The target is a transcription regulator PadR N-terminal domain-containing protein.

Target sequence: MSGLTEKLRRVYVPMTETGFYILFCLQKERHGYSITQKVKDLTEGQLSISPGTMYGTLAKMEKDGLIAFVREEEKRKLYSITELGRQILELEIQRIERLYRNSKEEV

Starting binder sequence: MKKLTKKQAKKVVKYYYDKYVEEYTELEQFVSDQFKPALEAVGELYGIDTLDEAAQDTLYDAFKSIWDNGGKN

The predicted pose of the binder on its target:
């Protein structure tokens, strides 16, 4: 069964903020430069992903099966999140939510 | 950890440029198609950690430089 392994969980949970937004944006079919613009919009300019980091992250996530090539449009590759990618994204969201909840606890 | 040099990155990118440039009219098309194989190639040829963001940025800069200079180093 191809799916979530303990190795992949350890690699991607936790993930970087850059990795989070790239995977999050790929819940819709997108090509690379579209992701950069969407992240800038979502973060009100606070996060700007370099092109090298963008394409390097896409290459890694594709190799690991979190995203997949969908089609080529005007010689630009479009990607979308896979079911495995969705599972990993959900685990990371749960981790972030737990951290946020705990930040309100008395120490 | 080995750092990817500009010379190493340009050598790999020039290979892909010389082979495929006529298929593209814009830098983004060239990068979209060839970044992943070029990144894998520098990893294999030079022992570069392909997850290193500095290496990824050096490689992208080589794509831009080779493209903007019409294939010249």
């Amino acid at each position: 069964m191809s799916g979530l392994t303990e190795k992949l969980r350890r690699v991607y949970v936790p993930m970087t903020e850059t990795g989070f937004y790239i995977l999050f944006c790929l819940q819709k079919e997108r090509h690379g430069y579209s992701i950069t613009q969407k992240v800038k919009d979502l973060t009100e300019g606070q996060l700007s992903i370099s092109p090298g980091t963008m394409y390097g992250t896409l290459a890694k996530m594709e190799k690991d099966g979190l995203i997949a090539f969908v089609r080529e449009e005007e010689k630009r590759k479009l990607y979308s999140i896979t079911e495995l990618g969705r599972q990993i994204l959900e685990l990371e969201i749960q981790r972030i939510e737990r951290l946020y909840r705990n930040s309100k606890e008395e120490v | 950890m080995k750092k990817l040099t500009k010379k190493q990155a340009k050598k790999v990118v020039k290979y892909y440029y010389d082979k495929y440039v006529e298929e593209y009219t814009e830098l983004e098309q060239f990068v979209s198609d060839q970044f992943k194989p070029a990144l894998e190639a520098v990893g294999e040829l030079y022992g570069i950690d392909t997850l290193d963001e500095a290496a990824q940025d050096t490689l992208y800069d080589a794509f831009k430089s080779i493209w903007d200079n019409g294939g010249k180093n």

All structures and outcomes here are computed predictions, and none has been confirmed by experiment.

Round 1. What happens with Glu23Leu and Ser32Gly together? The binder's Glu23, in helix 1, hydrogen bonds through its backbone to target Lys75, and Ser32, in helix 2, bonds to the backbone of target Lys77.

Prediction: The pair is strongly deleterious, leaving no reliable placement for the binder. Glycine lacks serine's hydroxyl and may loosen the helix, but either edit could be responsible.

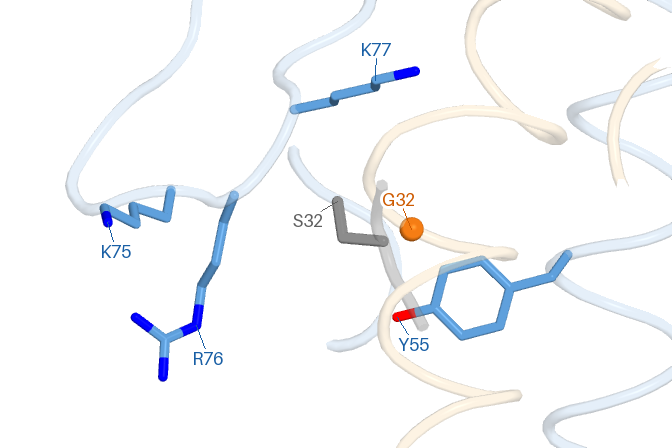
Ser32Gly overlaid on the earlier pose near target Tyr55 and Lys75 to Lys77, with old side chains gray, new ones orange and target residues blue. The close-ups each come from a single predicted structure, whose polar contacts are dashed; a bond that most other predictions lack is treated as absent in the text.

Round 2. How do Glu28Tyr and Gln29Glu fare in helix 2? The binder's Glu28 hydrogen bonds to target Tyr55 and lies against target Arg76 in a salt bridge. Gln29 bonds to the backbone of target Glu74 and rests on target Lys75 and Arg76.

Prediction: This variant falls far behind, and its pose is uncertain. Tyrosine gives up a charge and glutamate a hydrogen bond donor, so both may contribute.

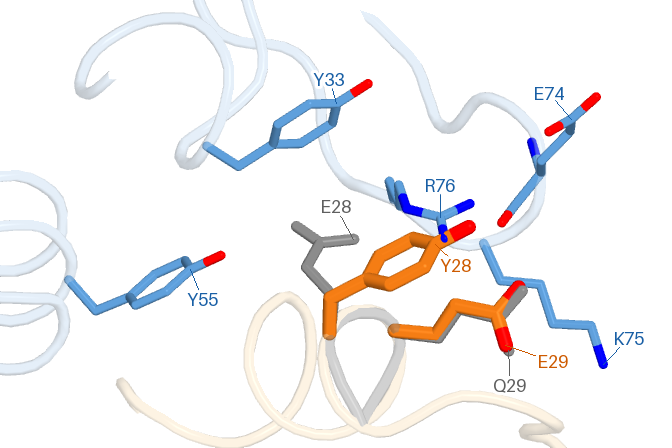
Glu28Tyr and Gln29Glu overlaid on the earlier pose, with target Tyr55, Glu74, Lys75 and Arg76.

Round 3. What does Gln56Asn do? The binder's Gln56, in helix 3, lies against target Gly52 and Gly56.

Prediction: The edit is neutral and is not kept. The shorter amide still touches target Gly52, suggesting that the reach to target Gly56 adds little.

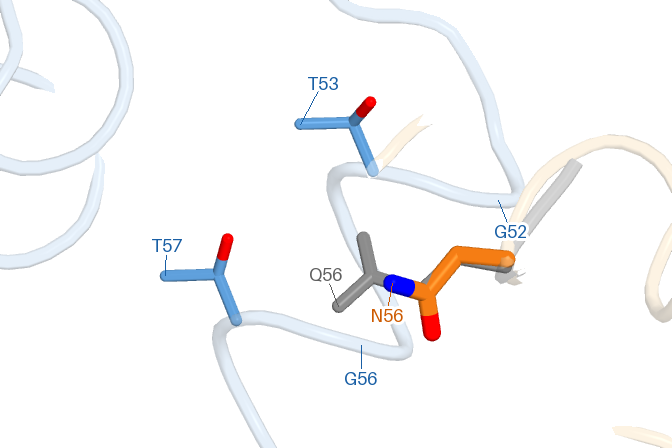
Gln56Asn beside target Gly52, Thr53, Gly56 and Thr57.

Round 4. What follows from Tyr60Thr? The binder's Tyr60, also in helix 3, covers target Pro51 and Gly52.

Prediction: The effect is strongly deleterious, with no dependable pose. Proline and glycine offer a shallow surface suited to an aromatic ring, which a small, branched threonine probably cannot cover.

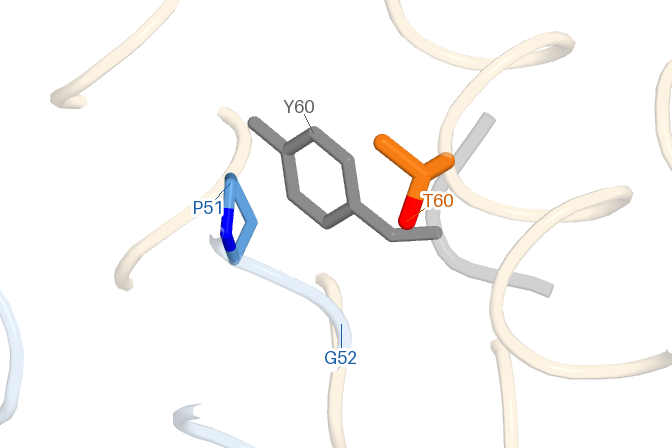
Tyr60Thr with target Pro51 and Gly52.

Round 5. How does Lys36Val compare? The binder's Lys36, in helix 2, touches target Ala59 and forms a salt bridge with target Glu62.

Prediction: Valine comes out behind. It keeps the contact with target Ala59 but cannot pair with Glu62, and the missing charge is the likely cost.

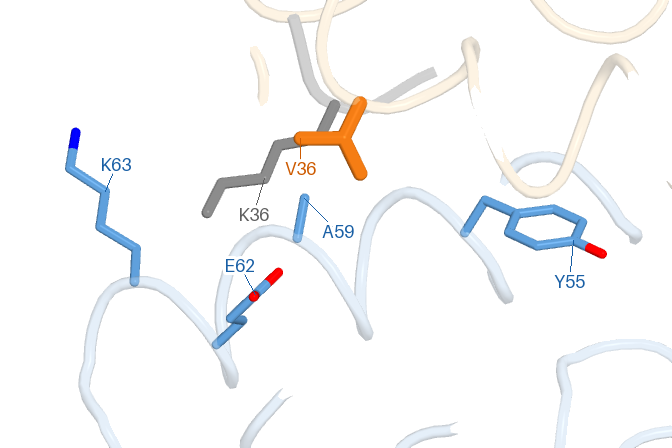
Lys36Val near target Tyr55, Ala59, Glu62 and Lys63.

Round 6. What about Glu23Ala, at the binder residue whose backbone bonds to target Lys75?

Prediction: The edit is strongly deleterious. Ala23 has no lasting contact, and the binder shifts. Its Tyr24, Lys36 and Glu53 pick up contacts with target Arg76, Tyr79 and Thr16, respectively. Meanwhile, binder Glu26 loses its salt bridge to target Arg76, Glu28 its packing there, and Gln29 its bond to target Glu74. Alanine could make the same backbone bond as glutamate, so the contacts do not explain the shift.

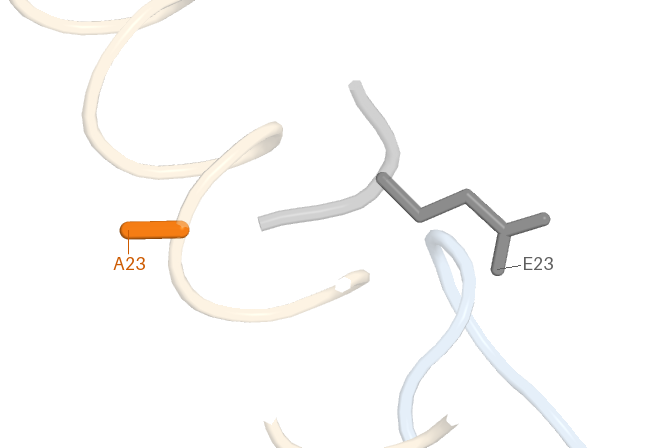
Glu23Ala with the old binder overlaid on the new pose and no target residue near enough to draw.

Round 7. Where do Phe35Tyr and Glu53Arg lead? The binder's Phe35, in helix 2, sits against target Tyr55, and Glu53, in helix 3, against target Thr53.

Prediction: Together they are deleterious. That packing survives, and Tyr35 even adds a hydrogen bond to the backbone of target Gly52. The contacts offer no explanation, and neither edit can be singled out.

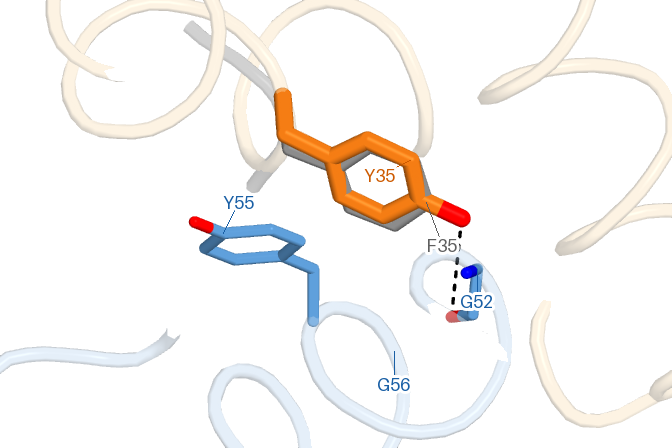
Phe35Tyr beside target Gly52, Tyr55 and Gly56.

Round 8. What is the effect of Gln29Val with Tyr60Lys? The binder's Gln29 bonds to target Glu74 and leans on Lys75 and Arg76, while binder Tyr60 covers target Pro51 and Gly52.

Prediction: The design lands far behind, without a trustworthy pose. Losing the ring may be enough, judging from round 4, though valine also removes the amide.

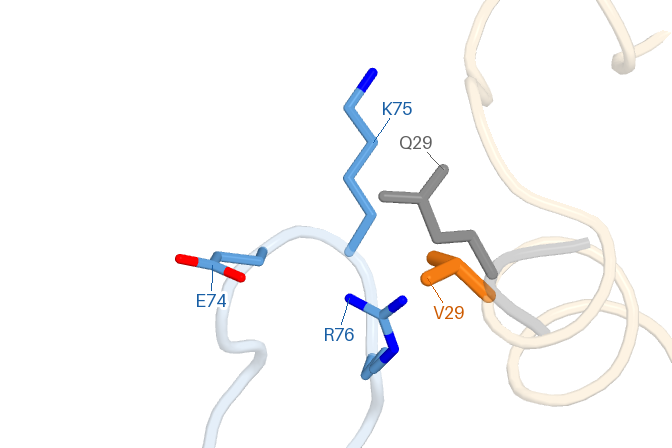
Gln29Val overlaid on the earlier pose, with target Glu74, Lys75 and Arg76.

Round 9. What does Gln29Glu do alone, replacing the binder amide that meets target Glu74, Lys75 and Arg76?

Prediction: It is deleterious. Glu29 touches only target Lys75, probably because a carboxylate cannot donate a hydrogen bond to the backbone of target Glu74. The drop is smaller than in round 2, suggesting that Glu28Tyr adds harm there.

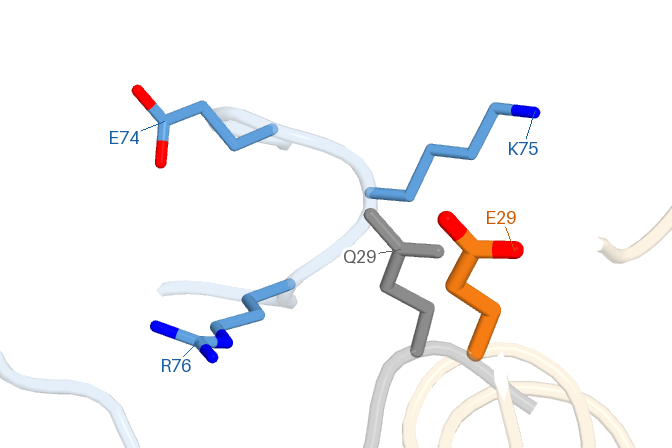
Gln29Glu beside target Glu74, Lys75 and Arg76.

Round 10. How do Glu28Asn and Asp57Leu perform? The binder's Glu28 engages target Tyr55 and Arg76, and Asp57, in helix 3, hydrogen bonds to target Ser50.

Prediction: They come out far behind, and no convincing pose emerges. Asparagine cannot form a salt bridge and leucine's side chain cannot hydrogen bond, so either loss could matter.

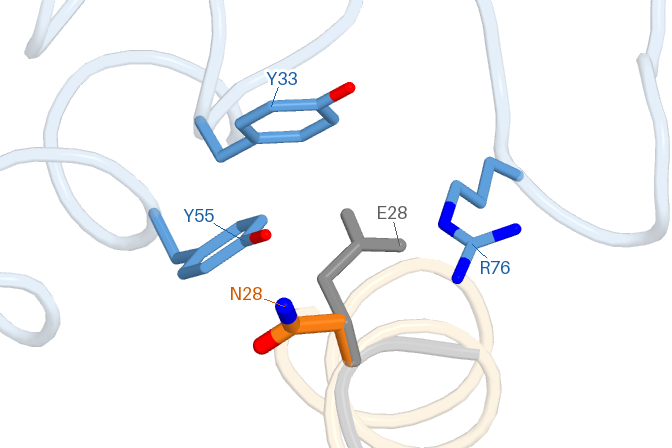
Glu28Asn overlaid on the earlier pose, with target Tyr33, Tyr55 and Arg76.

Round 11. What comes of Glu26Arg and Lys36Leu? The binder's Glu26, in a loop, pairs with target Arg76, while Lys36 pairs with target Glu62 and touches Ala59.

Prediction: The combination is deleterious. Arg26 rests on target Lys75 and Leu36 on target Ala59, without the original salt bridges. New ones link binder Asp33 to target Lys77 and binder Glu40 to target Lys63, and Asp33 is no longer near target Glu72. However, binder Gln29 and Ser32 lose their bonds to the target backbone. Those losses may outweigh the gains, though the edits' shares are unknown.

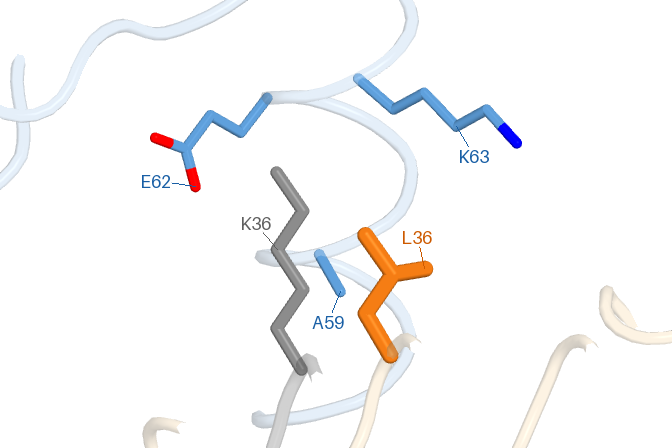
Lys36Leu near target Ala59, Glu62 and Lys63.

Round 12. How does the binder respond to Ser32Phe and Glu53Ser? Its Ser32 bonds to the backbone of target Lys77, and its Glu53 touches target Thr53.

Prediction: The pair is strongly deleterious, and the binder's position is unresolved. A ring may crowd the space that serine occupies, although shortening binder residue 53 could also contribute.

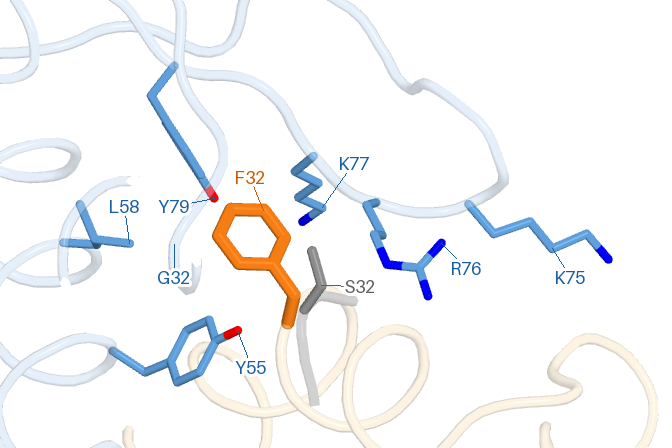
Ser32Phe overlaid on the earlier pose, with target Tyr55, Leu58, Arg76, Lys77 and Tyr79.

Round 13. What happens with Glu28Ala, at the binder residue linking target Tyr55 and Arg76?

Prediction: Alanine finishes far behind and only grazes those residues. This lone edit shows that the position matters in the model, probably for glutamate's reach and negative charge.

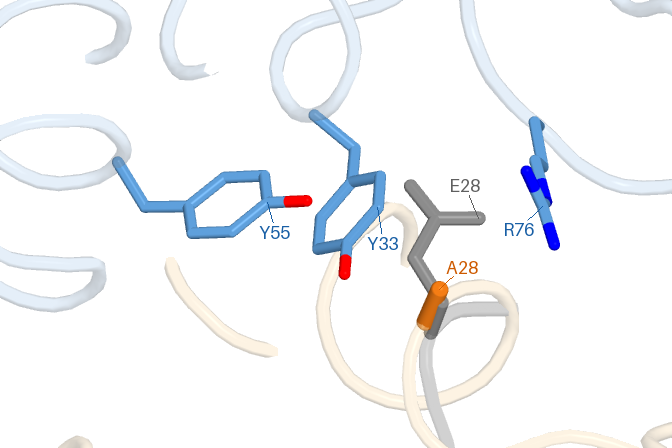
Glu28Ala with target Tyr33, Tyr55 and Arg76.

Round 14. What do Phe35His and Leu51Met bring? The binder's Phe35 lies on target Tyr55, and its loop residue Leu51 on target Lys60.

Prediction: The result is strongly deleterious, with no credible pose. A smaller, more polar histidine may suit the target's tyrosine less well, but methionine's part cannot be separated.

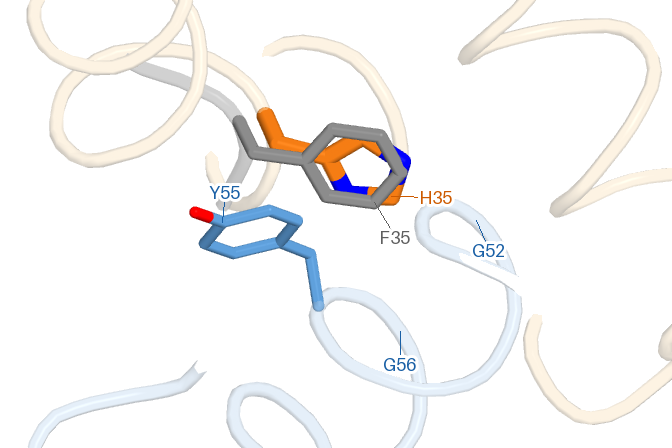
Phe35His beside target Gly52, Tyr55 and Gly56.

Round 15. How does Leu51Asn fare, where the binder's leucine rests against target Lys60?

Prediction: The edit is beneficial and enters the running best. Asn51 touches the same lysine, so the contacts do not account for the gain. A polar residue may simply suit a loop beside a charged side chain.

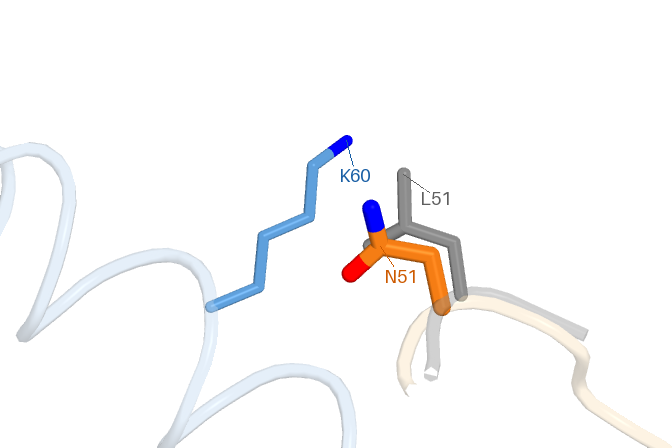
Leu51Asn beside target Lys60.

Round 16. What do Asp33Asn and Gln56Asn do to the running best? The binder's Asp33, in helix 2, sits near the like charge of target Glu72, and Gln56 touches target Gly52 and Gly56.

Prediction: The pair comes out ahead, and both edits are carried forward. Asn33 hydrogen bonds to the backbone of target Lys75, Asn56 retains target Gly52, and binder Tyr24 loses contact with target Lys75. Since Gln56Asn alone is neutral in the starting design, the gain probably comes from Asp33Asn trading repulsion for a hydrogen bond.

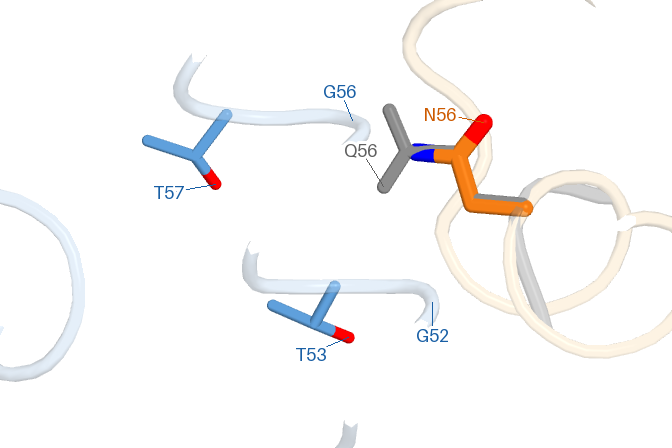
Gln56Asn with target Gly52, Thr53, Gly56 and Thr57.

Round 17. What does Glu26Asn change, given the salt bridge from binder Glu26 to target Arg76?

Prediction: The design holds level, and the edit is not kept. Asn26 makes no persistent contact, and binder Gln29 slips off target Arg76. This bridge seems dispensable, perhaps because binder Glu28 also pairs with that arginine.

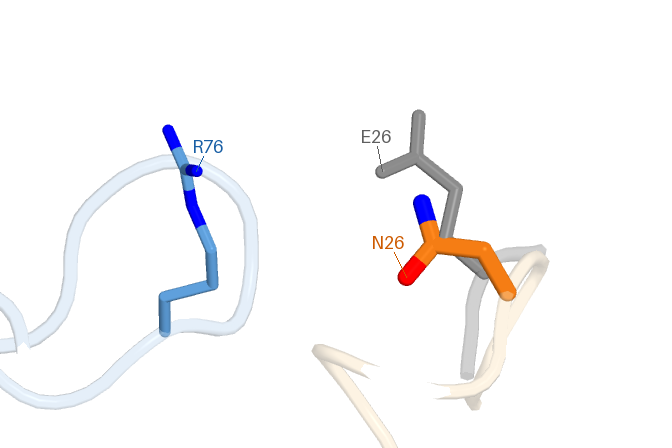
Glu26Asn near target Arg76.

Round 18. What results from Ser32Gln, where the binder's serine bonds to the backbone of target Lys77?

Prediction: Glutamine comes out behind. It preserves the bond and adds packing on target Tyr55 and Arg76. Binder Glu23 regains its backbone bond to target Lys75, but binder Gln29 loses touch with target Arg76. The longer side chain may disturb a close fit.

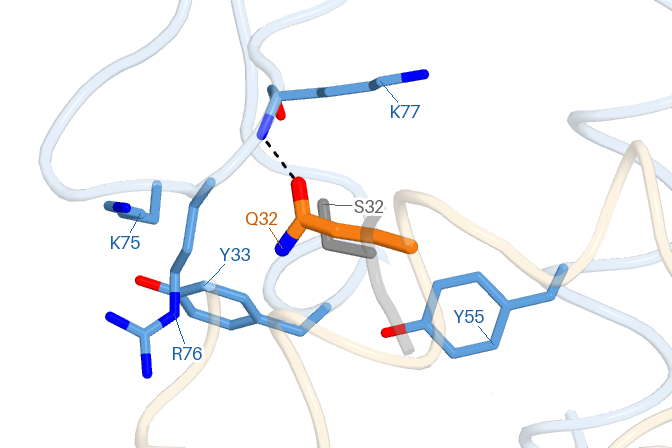
Ser32Gln among target Tyr33, Tyr55, Lys75, Arg76 and Lys77.

Round 19. How do Glu23Leu and Glu28Phe compare with the running best? Here binder Glu23 only brushes target Lys75, while Glu28 rests on target Tyr33 and pairs with Arg76.

Prediction: They are strongly deleterious, leaving the pose in doubt. Losing Glu28's charge is a likely cause, but round 6 shows that binder position 23 is sensitive too.

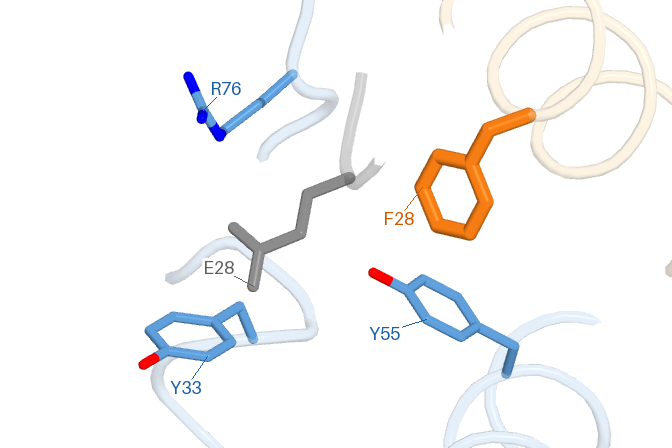
Glu28Phe overlaid on the earlier pose, with target Tyr33, Tyr55 and Arg76.

The best design overall comes from round 16 and carries Leu51Asn, Asp33Asn and Gln56Asn. It is far ahead of the start in the prediction, with a confidently modelled interface.

Final binder sequence: MKKLTKKQAKKVVKYYYDKYVEEYTELEQFVSNQFKPALEAVGELYGIDTNDEAANDTLYDAFKSIWDNGGKN

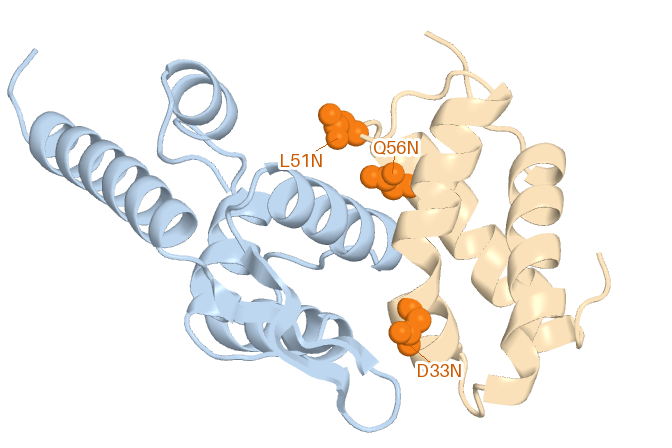
The final complex, with the target pale blue, the binder pale orange and side chains that differ from the start as orange spheres.

Against this target, the predictions favor a binder whose helix 2 offers polar partners to target Glu74 through Lys77. That means glutamate at binder position 28 for target Arg76, with glutamine at 29, a small serine at 32 and probably an uncharged asparagine at 33 to bond to the target backbone. They also favor binder Lys36 opposite target Glu62, the ring of binder Tyr60 over target Pro51 and Gly52, and asparagine over leucine at binder position 51.

Binder Val31 and Phe35 rest on target Tyr55, and binder Glu53 and Asp57 meet target Thr53, with Asp57 also bonding to Ser50, but none of these is tested alone. Binder positions 26 and 56 tolerate asparagine. The predictions argue against removing the charge at binder positions 28 or 36, placing an acid at 29 or 33, enlarging Ser32, and replacing Tyr60 or Glu23. Added contacts alone do not ensure stronger predicted binding.